The target is a DUF7336 domain-containing protein from bacteria. The binder is an antibody Fv made of a heavy chain variable domain (HC) and a light chain variable domain (LC). All structures and binding effects described here are outputs of computer models, not laboratory measurements, and should be read that way. Residues are numbered sequentially along each chain, not by an antibody numbering scheme.

Target sequence: MNTVFLLHHVHEFDDGHEDVKLIGVFSTEAFARAAQQKVADLPGFRERPAGFSIDEHQVDDHIGWLEGYVTIQQVGE

Starting design, HC then LC: VH: QVQLVESGGGLVKPGGSLRLSCAASGFTFSYYYMTWIRQAPGQGLEWVSYIGPTGGYTYYADSVKGRFTISRDNAKNSLFLQMNSLRVEDTAVYYCARFDPIDLRMVWGQGTTVTVSS VL: DIQMTQSPSSLSASVGDRVTITCRASQSIRRYLNWYQQKPGKAPKLLIYAASKLDSGVPSRFSGSGSGTDFTLTISSLQPEDFATYYCQQLFDAKSWTFGQGTRLEIK

Computed backbone of the complex, before any changes:
Amino acid sequence: MNTVFLLHHVHEFDDGHEDVKLIGVFSTEAFARAAQQKVADLPGFRERPAGFSIDEHQVDDHIGWLEGYVTIQQVGE
Amino acid sequence: QVQLVESGGGLVKPGGSLRLSCAASGFTFSYYYMTWIRQAPGQGLEWVSYIGPTGGYTYYADSVKGRFTISRDNAKNSLFLQMNSLRVEDTAVYYCARFDPIDLRMVWGQGTTVTVSS
Amino acid sequence: DIQMTQSPSSLSASVGDRVTITCRASQSIRRYLNWYQQKPGKAPKLLIYAASKLDSGVPSRFSGSGSGTDFTLTISSLQPEDFATYYCQQLFDAKSWTFGQGTRLEIK
Repeated sequence: MNTVFLLHHVHEFDDGHEDVKLIGVFSTEAFARAAQQKVADLPGFRERPAGFSIDEHQVDDHIGWLEGYVTIQQVGE
Repeated sequence: QVQLVESGGGLVKPGGSLRLSCAASGFTFSYYYMTWIRQAPGQGLEWVSYIGPTGGYTYYADSVKGRFTISRDNAKNSLFLQMNSLRVEDTAVYYCARFDPIDLRMVWGQGTTVTVSS
Repeated sequence: DIQMTQSPSSLSASVGDRVTITCRASQSIRRYLNWYQQKPGKAPKLLIYAASKLDSGVPSRFSGSGSGTDFTLTISSLQPEDFATYYCQQLFDAKSWTFGQGTRLEIK
């Protein structure tokens, strides 16, 4: 069983806009934590200290989008 | 077992200085934001300051800006608050707290009492 | 700074009552809100994190809801040990991590 840990940062804005960054993929949660510590005080990341997440995933376990998708055209602006 | 133990509180006259310490154990100190929160007698909680995991960036409440300095020593698992130019309104219990940026959990120490009076 | 306003400032209730405490932010803080319980002479204790998630060991009679600007802490059936002061705190703004003024819950 191969498990990886994804470190993301989400910068959420007042208007609901989100900027999502994949910071890295790590073999252990401890390595993801160390990476979070390295970037936490850098510009951007320090503006949203609560935007970090670490998510565990099994390699080769899941295929998403098995039903496809539909694009909904946005009207206005 | 996560523990945060504050020390350094006491009685001081207005205009004086105190240095608070917080000894941390049971977790990897350098992963976490650290914060000071205070509570004046009979009053609510007031956030004072926090410091990022590396110690490179700090934030202060307006009421203490310019007078208080937060710092950390990651090698010694210690958080500090240098309090200068103390005022009567700084009288409070001061809590050390750990903030986890991954899950938003906060863990509190038991507090240390600062009394500023003539 | 983001202002956090709790309602009510104090509340009297009986054991077994359902209690609702609200917290309103002066701007959207999304889900970045914690609830704390504090008893006299004790440090605050985390109850709810990320608006709705129970901290470990917190009884299931406590629940949190809301996002954006309006948040609610609910105690479904008050117990004697729940008489305390409750605080909300926002953790969204990098410049400050402000608390609500508190809600004192007293026995009727």

In the modelled complex, the heavy chain covers one helix of the target and the loops beside it. In CDR-H1, HC Tyr31 packs on target Arg33 and Ala34, and its side chain hydrogen-bonds to the backbone of Ala30. HC Tyr33 rests on Pro49. In CDR-H2, HC Pro53 packs on Ala40, HC Thr54 hydrogen-bonds to Asp41 through both backbone and side chain, and HC Tyr57 lies on Asp41 and Arg46. In CDR-H3, HC Asp100 forms a salt bridge with Arg33, HC Ile102 packs on Arg33, Phe52, Ser53 and Ile54, and HC Phe99 and HC Leu104 both pack on Ala50.

The light chain takes the other side. LC Gln27 hydrogen-bonds to target Asp14, LC Arg30 forms salt bridges with Glu12 and Glu18, and LC Tyr32 reaches Glu12 and Ala50. In CDR-L3, LC Phe92 packs on Glu12 and Arg48, LC Ala94 on Glu47, and LC Trp97 on Pro49. Each round below makes one change to the running best, which at first is this starting design.

## Round 1: LC Tyr32 to Glu

LC Tyr32 sits in CDR-L1. Its side chain hydrogen-bonds to target Glu12 and packs on both Glu12 and Ala50. The change replaces a neutral aromatic ring with a shorter, negatively charged chain. With LC Tyr32 to Glu in place, predicted binding to the target is weaker than for the running best, so Tyr stays. The new Glu still packs on Ala50 but loses everything it had with Glu12. The likely reason is charge: two acidic groups repel each other.

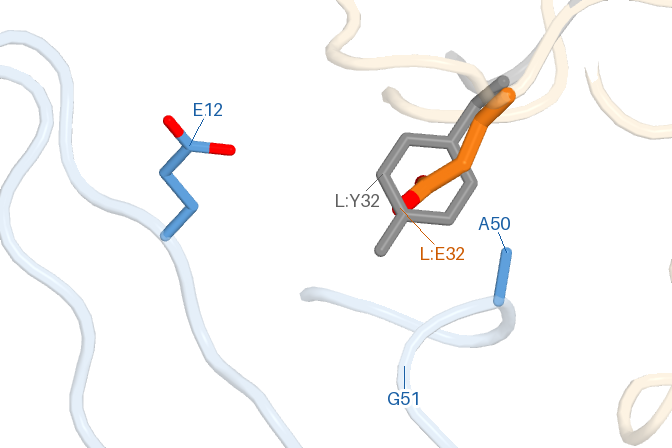
LC Tyr32 to Glu, with the old side chain in gray, the new one in orange and target residues Glu12, Ala50 and Gly51 in blue. Only one of the repeated predictions is pictured each time, with dashes for its possible hydrogen bonds; the text goes by what most predictions agree on, which may be fewer bonds.

## Round 2: LC Phe92 to Gln

LC Phe92, in CDR-L3, packs its ring on target Glu12 and Arg48. Gln is polar and has no ring. With LC Phe92 to Gln in place, the binder appears in the model to underperform the running best, and Phe is kept. Gln92 makes only marginal contact with Glu12, Glu47 and Arg48. Two contacts appear elsewhere, a hydrogen bond from the backbone of HC Gly55 to Asp41 and packing of LC Ala94 on Pro49, but they do not make up the difference. The loss of the broad aromatic surface probably matters most.

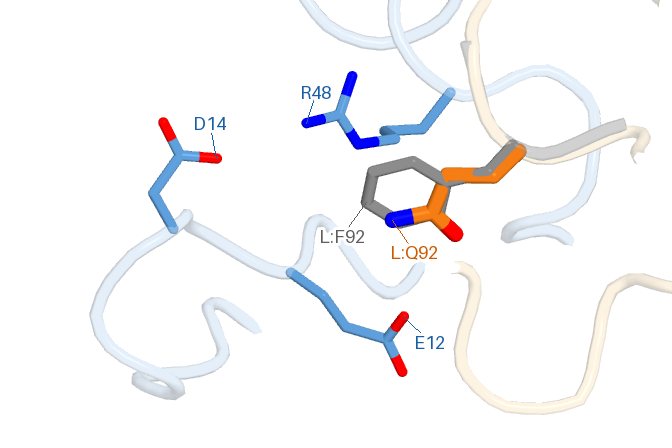
LC Phe92 to Gln, shown with target residues Glu12, Asp14 and Arg48.

## Round 3: HC Leu104 to Phe

HC Leu104 lies in CDR-H3 and packs on target Ala50, a small residue in a loop. Phe keeps the position hydrophobic but adds a bulky ring. With HC Leu104 to Phe, the binder is predicted to hold the target less firmly, and Leu remains. Phe104 still packs on Ala50, and LC Ala94 gains a backbone-to-backbone hydrogen bond with Glu47 and packing on Pro49. The contact list therefore does not explain the loss, though the larger ring may simply fit less well.

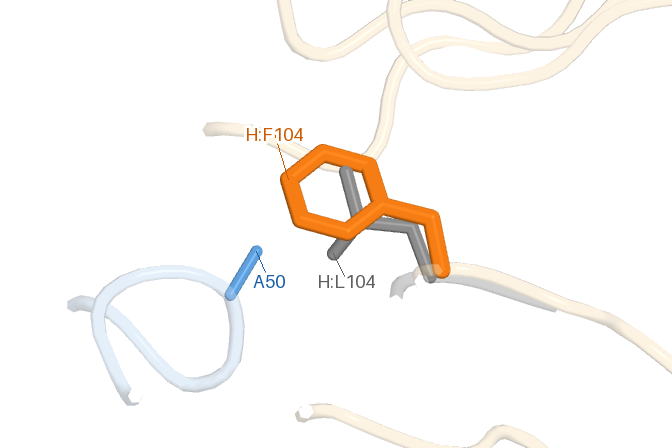
HC Leu104 to Phe, shown with target residue Ala50.

## Round 4: HC Tyr59 to Arg

HC Tyr59 is at the edge of the interface, just past CDR-H2's main contacts, where it only grazes target Arg46. Arg brings a positive charge to a spot near another positive charge. On the matter of HC Tyr59 to Arg, predicted binding is unaffected, and the running best keeps Tyr. Arg59 makes no lasting contact with the target, while HC Pro53 picks up packing on Gln37. A residue that touched so little before the change probably had little to lose.

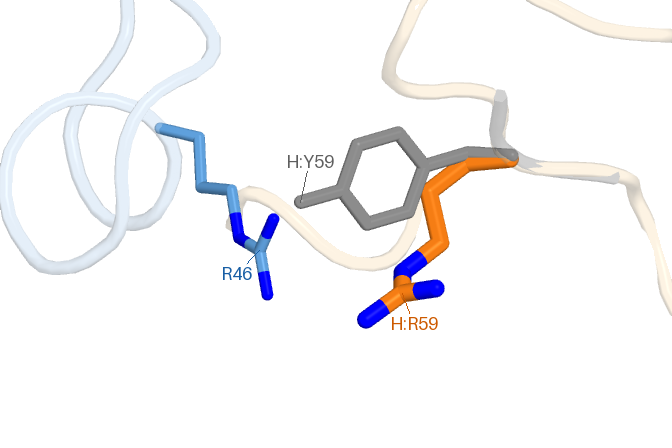
HC Tyr59 to Arg, shown with target residue Arg46.

## Round 5: LC Ala94 to Ile

LC Ala94, in CDR-L3, packs its small side chain on target Glu47. Ile offers much more hydrophobic surface at the same place. The change from LC Ala94 to Ile is worth a look, because it is predicted to impair binding to the target even though it adds contacts. Ala is retained. Ile94 packs on both Glu47 and Pro49, HC Thr54 now also packs on Gln37, HC Gly56 gains a backbone hydrogen bond to Asp41, and HC Phe99 reaches Pro49. These gains do not explain the result. One possibility is that the bulkier side chain is accommodated at a cost that a contact list does not show.

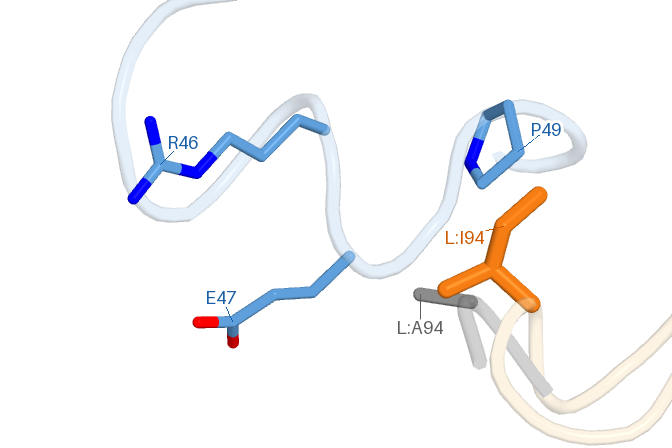
LC Ala94 to Ile, shown with target residues Arg46, Glu47 and Pro49.

## Round 6: HC Gly52 to His

HC Gly52 is in CDR-H2 and has no side chain, so it makes only slight contact with target Asp41. His adds a polar ring close to that acidic residue. Variant HC Gly52 to His behaves in the model as a compromised binder, and Gly is kept. His52 does hydrogen-bond to Asp41 and packs on Asp41 and Arg46. Its neighbors pay for it: HC Tyr31 loses its hydrogen bond to the backbone of Ala30, HC Pro53 loses its packing on Ala40, and HC Thr54 loses its backbone hydrogen bond to Asp41. The added bulk seems to displace more than it contributes.

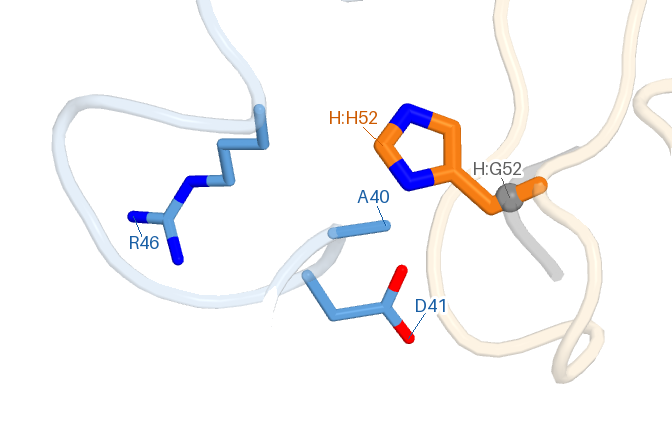
HC Gly52 to His, shown with target residues Ala40, Asp41 and Arg46.

## Round 7: HC Leu104 to Lys

This round returns to HC Leu104, which packs on target Ala50 in CDR-H3. Lys exchanges a greasy side chain for a long one that ends in a positive charge. With HC Leu104 to Lys in place, predicted binding to the target is stronger than for the running best, so Lys104 is carried forward. Its side chain still packs on Ala50 and now hydrogen-bonds to the backbone of both Ala50 and Phe52. HC Gly56 also gains a backbone hydrogen bond to Asp41, and LC Ala94 packs on Pro49. The likely reason is that Lys can both lie against Ala50 and satisfy polar backbone groups, which neither Leu nor Phe can do.

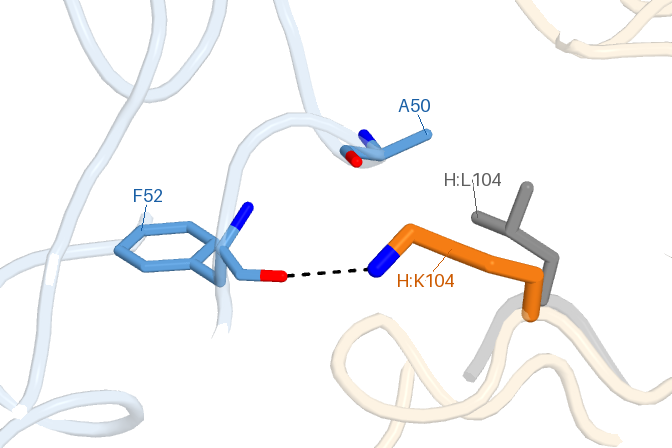
HC Leu104 to Lys, shown with target residues Ala50 and Phe52.

## Round 8: HC Tyr31 to Glu

In the new running best, HC Tyr31 of CDR-H1 packs on target Arg33 and Gln37, and its backbone hydrogen-bonds to Gln36. Glu is smaller in surface and negatively charged, with a basic residue, Arg33, close by. With HC Tyr31 to Glu in place, the binder appears in the model to underperform the running best, and Tyr stays. Glu31 packs only on Arg33; the contacts with Gln36 and Gln37 are gone. The opposite charge near Arg33 evidently does not compensate, perhaps because the aromatic surface is lost.

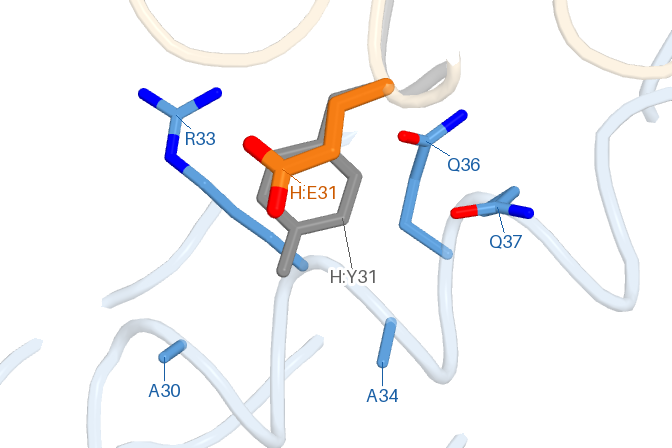
HC Tyr31 to Glu, shown with target residues Ala30, Arg33, Ala34, Gln36 and Gln37.

## Round 9: HC Pro53 to Phe

HC Pro53, in CDR-H2, packs on target Ala40 near the end of the helix. Phe is larger, flat and aromatic. With HC Pro53 to Phe, the binder is predicted to hold the target much less firmly, and Pro is kept. The model does not settle on a trustworthy placement of the binder, so no new contacts can be read from it. A ring this size may be too large for the space that the compact Pro fills.

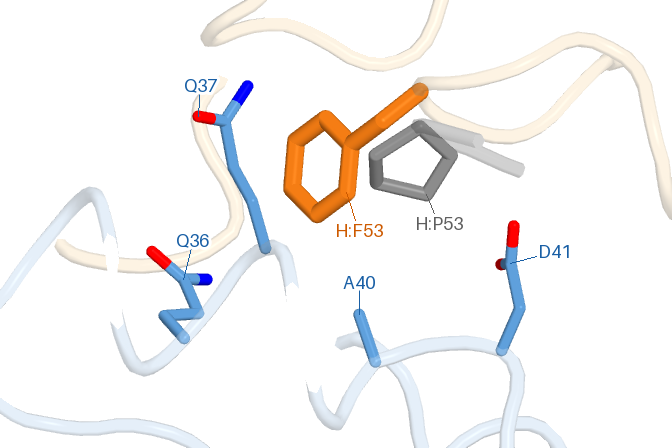
HC Pro53 to Phe, shown with target residues Gln36, Gln37, Ala40 and Asp41.

## Round 10: LC Arg30 to Lys

LC Arg30 of CDR-L1 faces an acidic patch of the target. It packs on Glu12, forms salt bridges with Glu12 and Glu18, and hydrogen-bonds to the backbone of Gly16. Lys keeps the positive charge but has a simpler end group. On the matter of LC Arg30 to Lys, predicted binding is unaffected, and Arg remains in the running best. Lys30 still packs on Glu12 and keeps the salt bridge with Glu18, but loses the one with Glu12 and the hydrogen bond to Gly16. The retained charge may be enough to hold the position level.

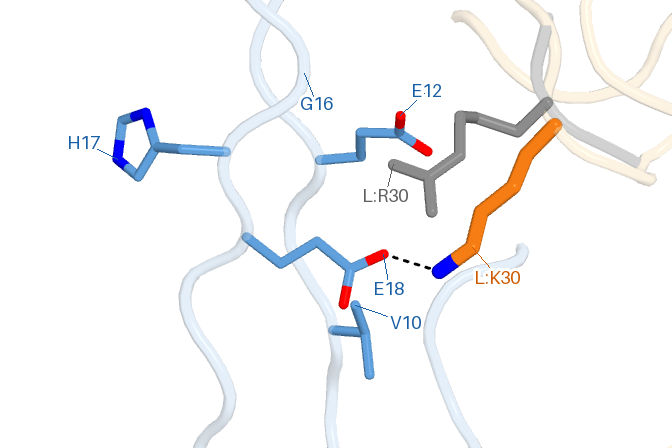
LC Arg30 to Lys, shown with target residues Val10, Glu12, Gly16, His17 and Glu18.

## Round 11: LC Gln27 to Asn

LC Gln27, also in CDR-L1, hydrogen-bonds to target Asp14 in a loop. Asn carries the same amide group on a shorter chain. LC Gln27 to Asn is informative because it is not predicted to move binding to the target in either direction; Gln stays. Asn27 has no lasting contact with the target, probably because it is too short. The hydrogen bond to Asp14 therefore seems to contribute little.

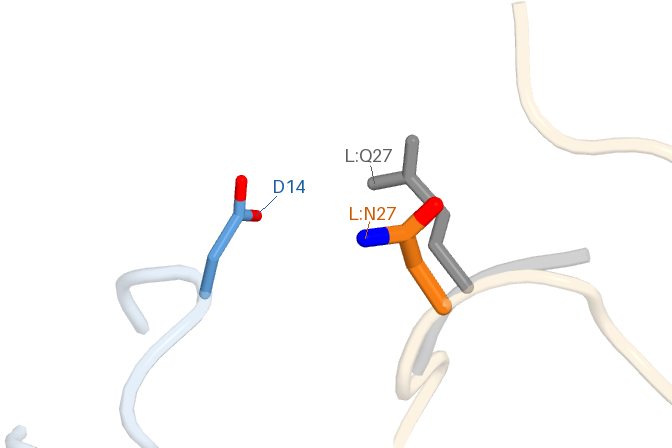
LC Gln27 to Asn, shown with target residue Asp14.

## Round 12: HC Tyr31 to Phe

HC Tyr31 still packs on target Arg33 and Gln37, with its backbone hydrogen-bonded to Gln36. Phe keeps the ring and removes only the hydroxyl group. Variant HC Tyr31 to Phe behaves in the model as a binder equivalent to the running best, which keeps Tyr. Phe31 packs on Arg33, Ala34 and Gln37, while the backbone hydrogen bond to Gln36 is no longer seen. Together with the Glu result, this suggests that the ring matters here and the hydroxyl does not.

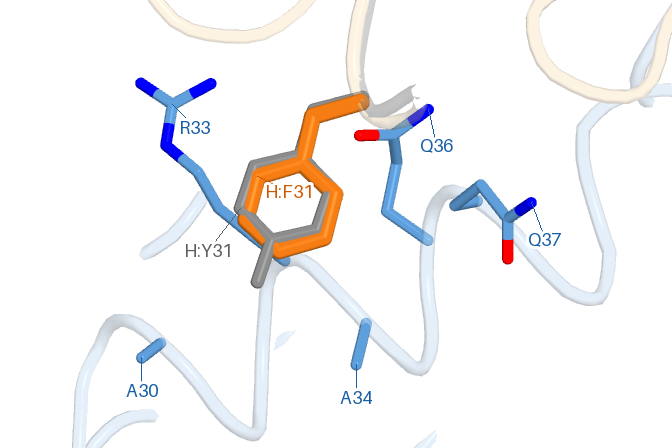
HC Tyr31 to Phe, shown with target residues Ala30, Arg33, Ala34, Gln36 and Gln37.

## Round 13: LC Arg30 to Trp

LC Arg30 is tested again, with its packing on target Glu12, its salt bridges to Glu12 and Glu18, and its hydrogen bond to the Gly16 backbone. Trp gives up the charge for a large aromatic surface. With LC Arg30 to Trp in place, predicted binding to the target is stronger than for the running best, and Trp30 is carried forward. It packs on Glu12 and Gly16 and makes no salt bridge. Broad aromatic packing seems to be worth more here than the charge pairing, which fits the small effect of trimming those polar contacts with Lys.

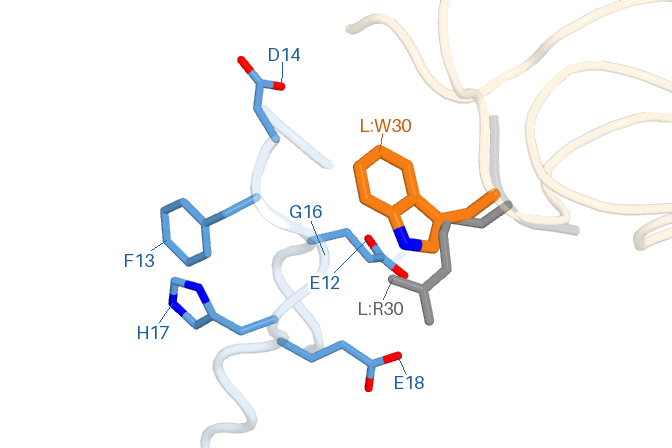
LC Arg30 to Trp, shown with target residues Glu12, Phe13, Asp14, Gly16, His17 and Glu18.

## Round 14: HC Pro101 to Val

HC Pro101 sits in CDR-H3 between Asp100 and Ile102 and packs on target Gln36. Val is similarly small and hydrophobic, but lacks the ring that stiffens the Pro backbone. With HC Pro101 to Val in place, the binder appears in the model to fall far behind the running best, and Pro is kept. Val101 packs on Pro49 instead of Gln36. HC Tyr31 loses its backbone hydrogen bond to Gln36, and LC Trp97 loses its packing on Pro49. A more flexible loop could account for such widespread shifts.

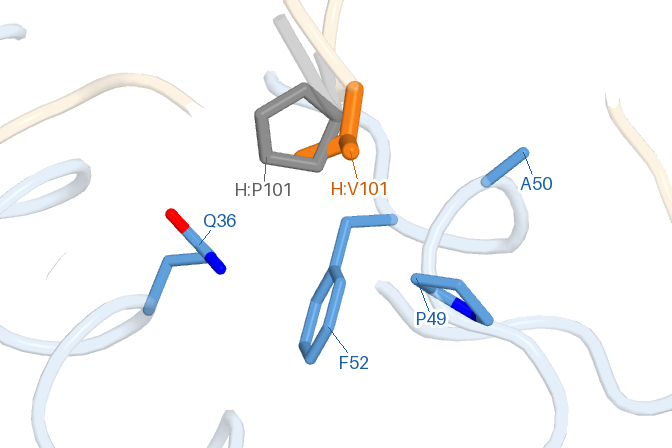
HC Pro101 to Val, shown with target residues Gln36, Pro49, Ala50 and Phe52.

## Round 15: HC Lys104 to Ile

HC Lys104, carried forward earlier, packs on target Ala50 and hydrogen-bonds through its side chain to the backbone of Ala50 and Phe52. Ile makes the position purely hydrophobic again. With HC Lys104 to Ile, the binder is predicted to hold the target less firmly, and Lys stays. Ile104 keeps the packing on Ala50 but has no hydrogen bonds to offer, which is the probable cause.

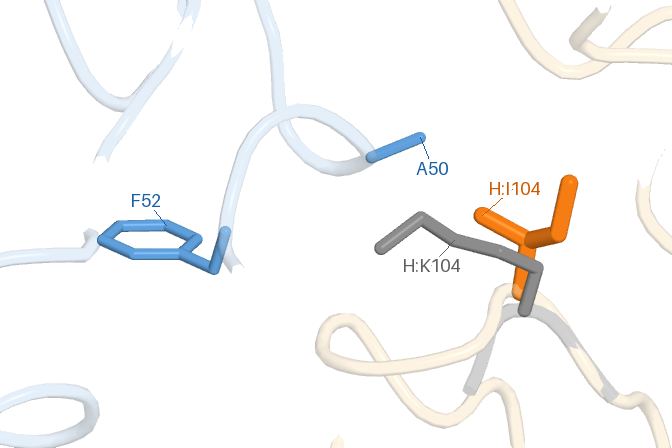
HC Lys104 to Ile, shown with target residues Ala50 and Phe52.

## Round 16: HC Tyr57 to Leu

HC Tyr57, in CDR-H2, packs on target Arg46 and hydrogen-bonds to it. Leu has neither the ring nor the hydroxyl. On the matter of HC Tyr57 to Leu, predicted binding is unaffected, and Tyr is retained. Leu57 packs on Asp41 and Arg46 without the hydrogen bond. Hydrophobic cover over these residues may be all that is needed here.

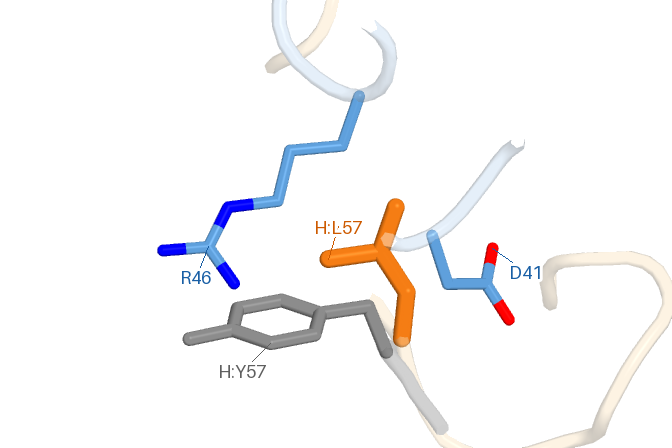
HC Tyr57 to Leu, shown with target residues Asp41 and Arg46.

## Round 17: HC Asp100 to Gln

HC Asp100, in CDR-H3, forms a salt bridge with target Arg33 on the helix. Gln is polar but uncharged. HC Asp100 to Gln deserves attention because it is predicted to impair binding to the target severely; Asp stays. The model gives no dependable placement for this variant, so its contacts cannot be described. Losing the negative charge opposite Arg33 is the likely cause.

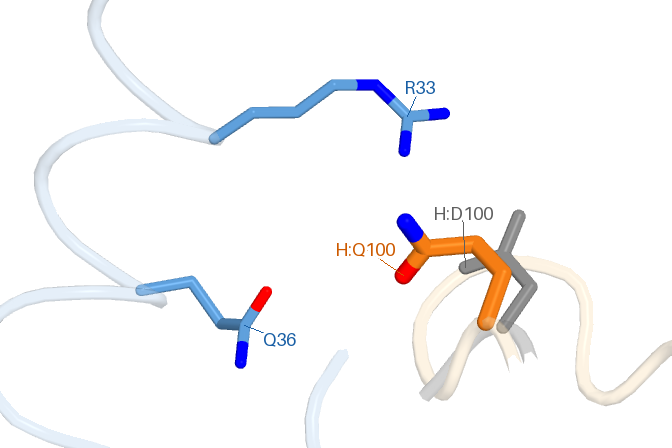
HC Asp100 to Gln, shown with target residues Arg33 and Gln36.

## Round 18: HC Tyr59 to Glu

HC Tyr59 still only grazes target Arg46 at the edge of the interface. Glu places a negative charge there. Variant HC Tyr59 to Glu behaves in the model as an improved binder, and Glu59 joins the running best. It makes no lasting contact with the target, and the only recorded gain is packing of HC Pro53 on Gln37. That same gain came with Arg59, which left binding level, so the contacts do not explain the result. A longer-range attraction to Arg46 is possible but remains a guess.

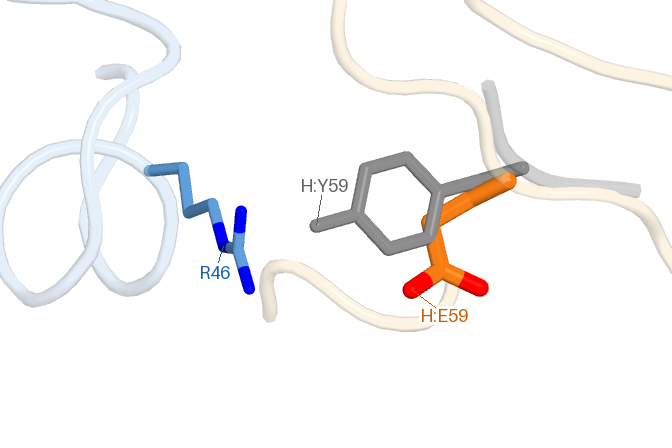
HC Tyr59 to Glu, shown with target residue Arg46.

## The final design

The best design carries three changes from the start: HC Leu104 to Lys, LC Arg30 to Trp and HC Tyr59 to Glu. It is predicted to bind far more strongly than the starting design, and the model is confident in its interface. Lys104 keeps its hydrogen bonds to the backbone of Ala50 and Phe52, and Trp30 now packs on Glu12 and Phe13.

Final design, HC then LC: VH: QVQLVESGGGLVKPGGSLRLSCAASGFTFSYYYMTWIRQAPGQGLEWVSYIGPTGGYTEYADSVKGRFTISRDNAKNSLFLQMNSLRVEDTAVYYCARFDPIDKRMVWGQGTTVTVSS VL: DIQMTQSPSSLSASVGDRVTITCRASQSIWRYLNWYQQKPGKAPKLLIYAASKLDSGVPSRFSGSGSGTDFTLTISSLQPEDFATYYCQQLFDAKSWTFGQGTRLEIK

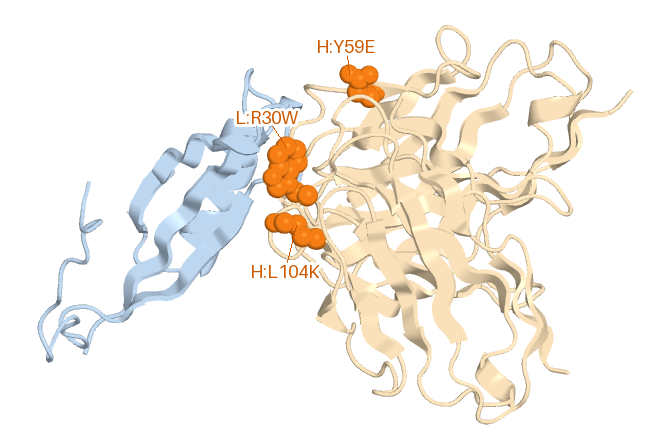
The whole final complex, with the target in pale blue, the binder in pale orange and the side chains that differ from the start as orange spheres.

## What this target wants from a binder

The predictions favor a binder whose CDR-H3 meets the target's helix and the neighboring loop with specific chemistry. Opposite Arg33, an acid at HC 100 looks essential, since neutral Gln is predicted to be far worse. HC 101 favors Pro over Val. At HC 104, the predictions favor a long side chain that can pack on Ala50 and also hydrogen-bond to nearby backbone; Leu, Phe and Ile all pack there but are predicted to do less well than Lys.

On the rest of the heavy chain, HC 31 wants an aromatic ring, with Tyr and Phe equivalent and Glu worse. HC 52 and HC 53 favor the compact Gly and Pro; His and especially Phe are predicted to cost binding. HC 57 tolerates either Tyr or Leu over Asp41 and Arg46. HC 59 favors Glu, although the reason is unclear.

Around Glu12, the light chain does best with aromatic side chains: Trp at LC 30, Tyr at LC 32 and Phe at LC 92. Positive charge at LC 30 is serviceable but second best, and a negative charge at LC 32 is best avoided. LC 94 favors small Ala over Ile, while LC 27 matters little. More broadly, extra contacts alone are a poor guide: several changes gain them and are still predicted to bind less well.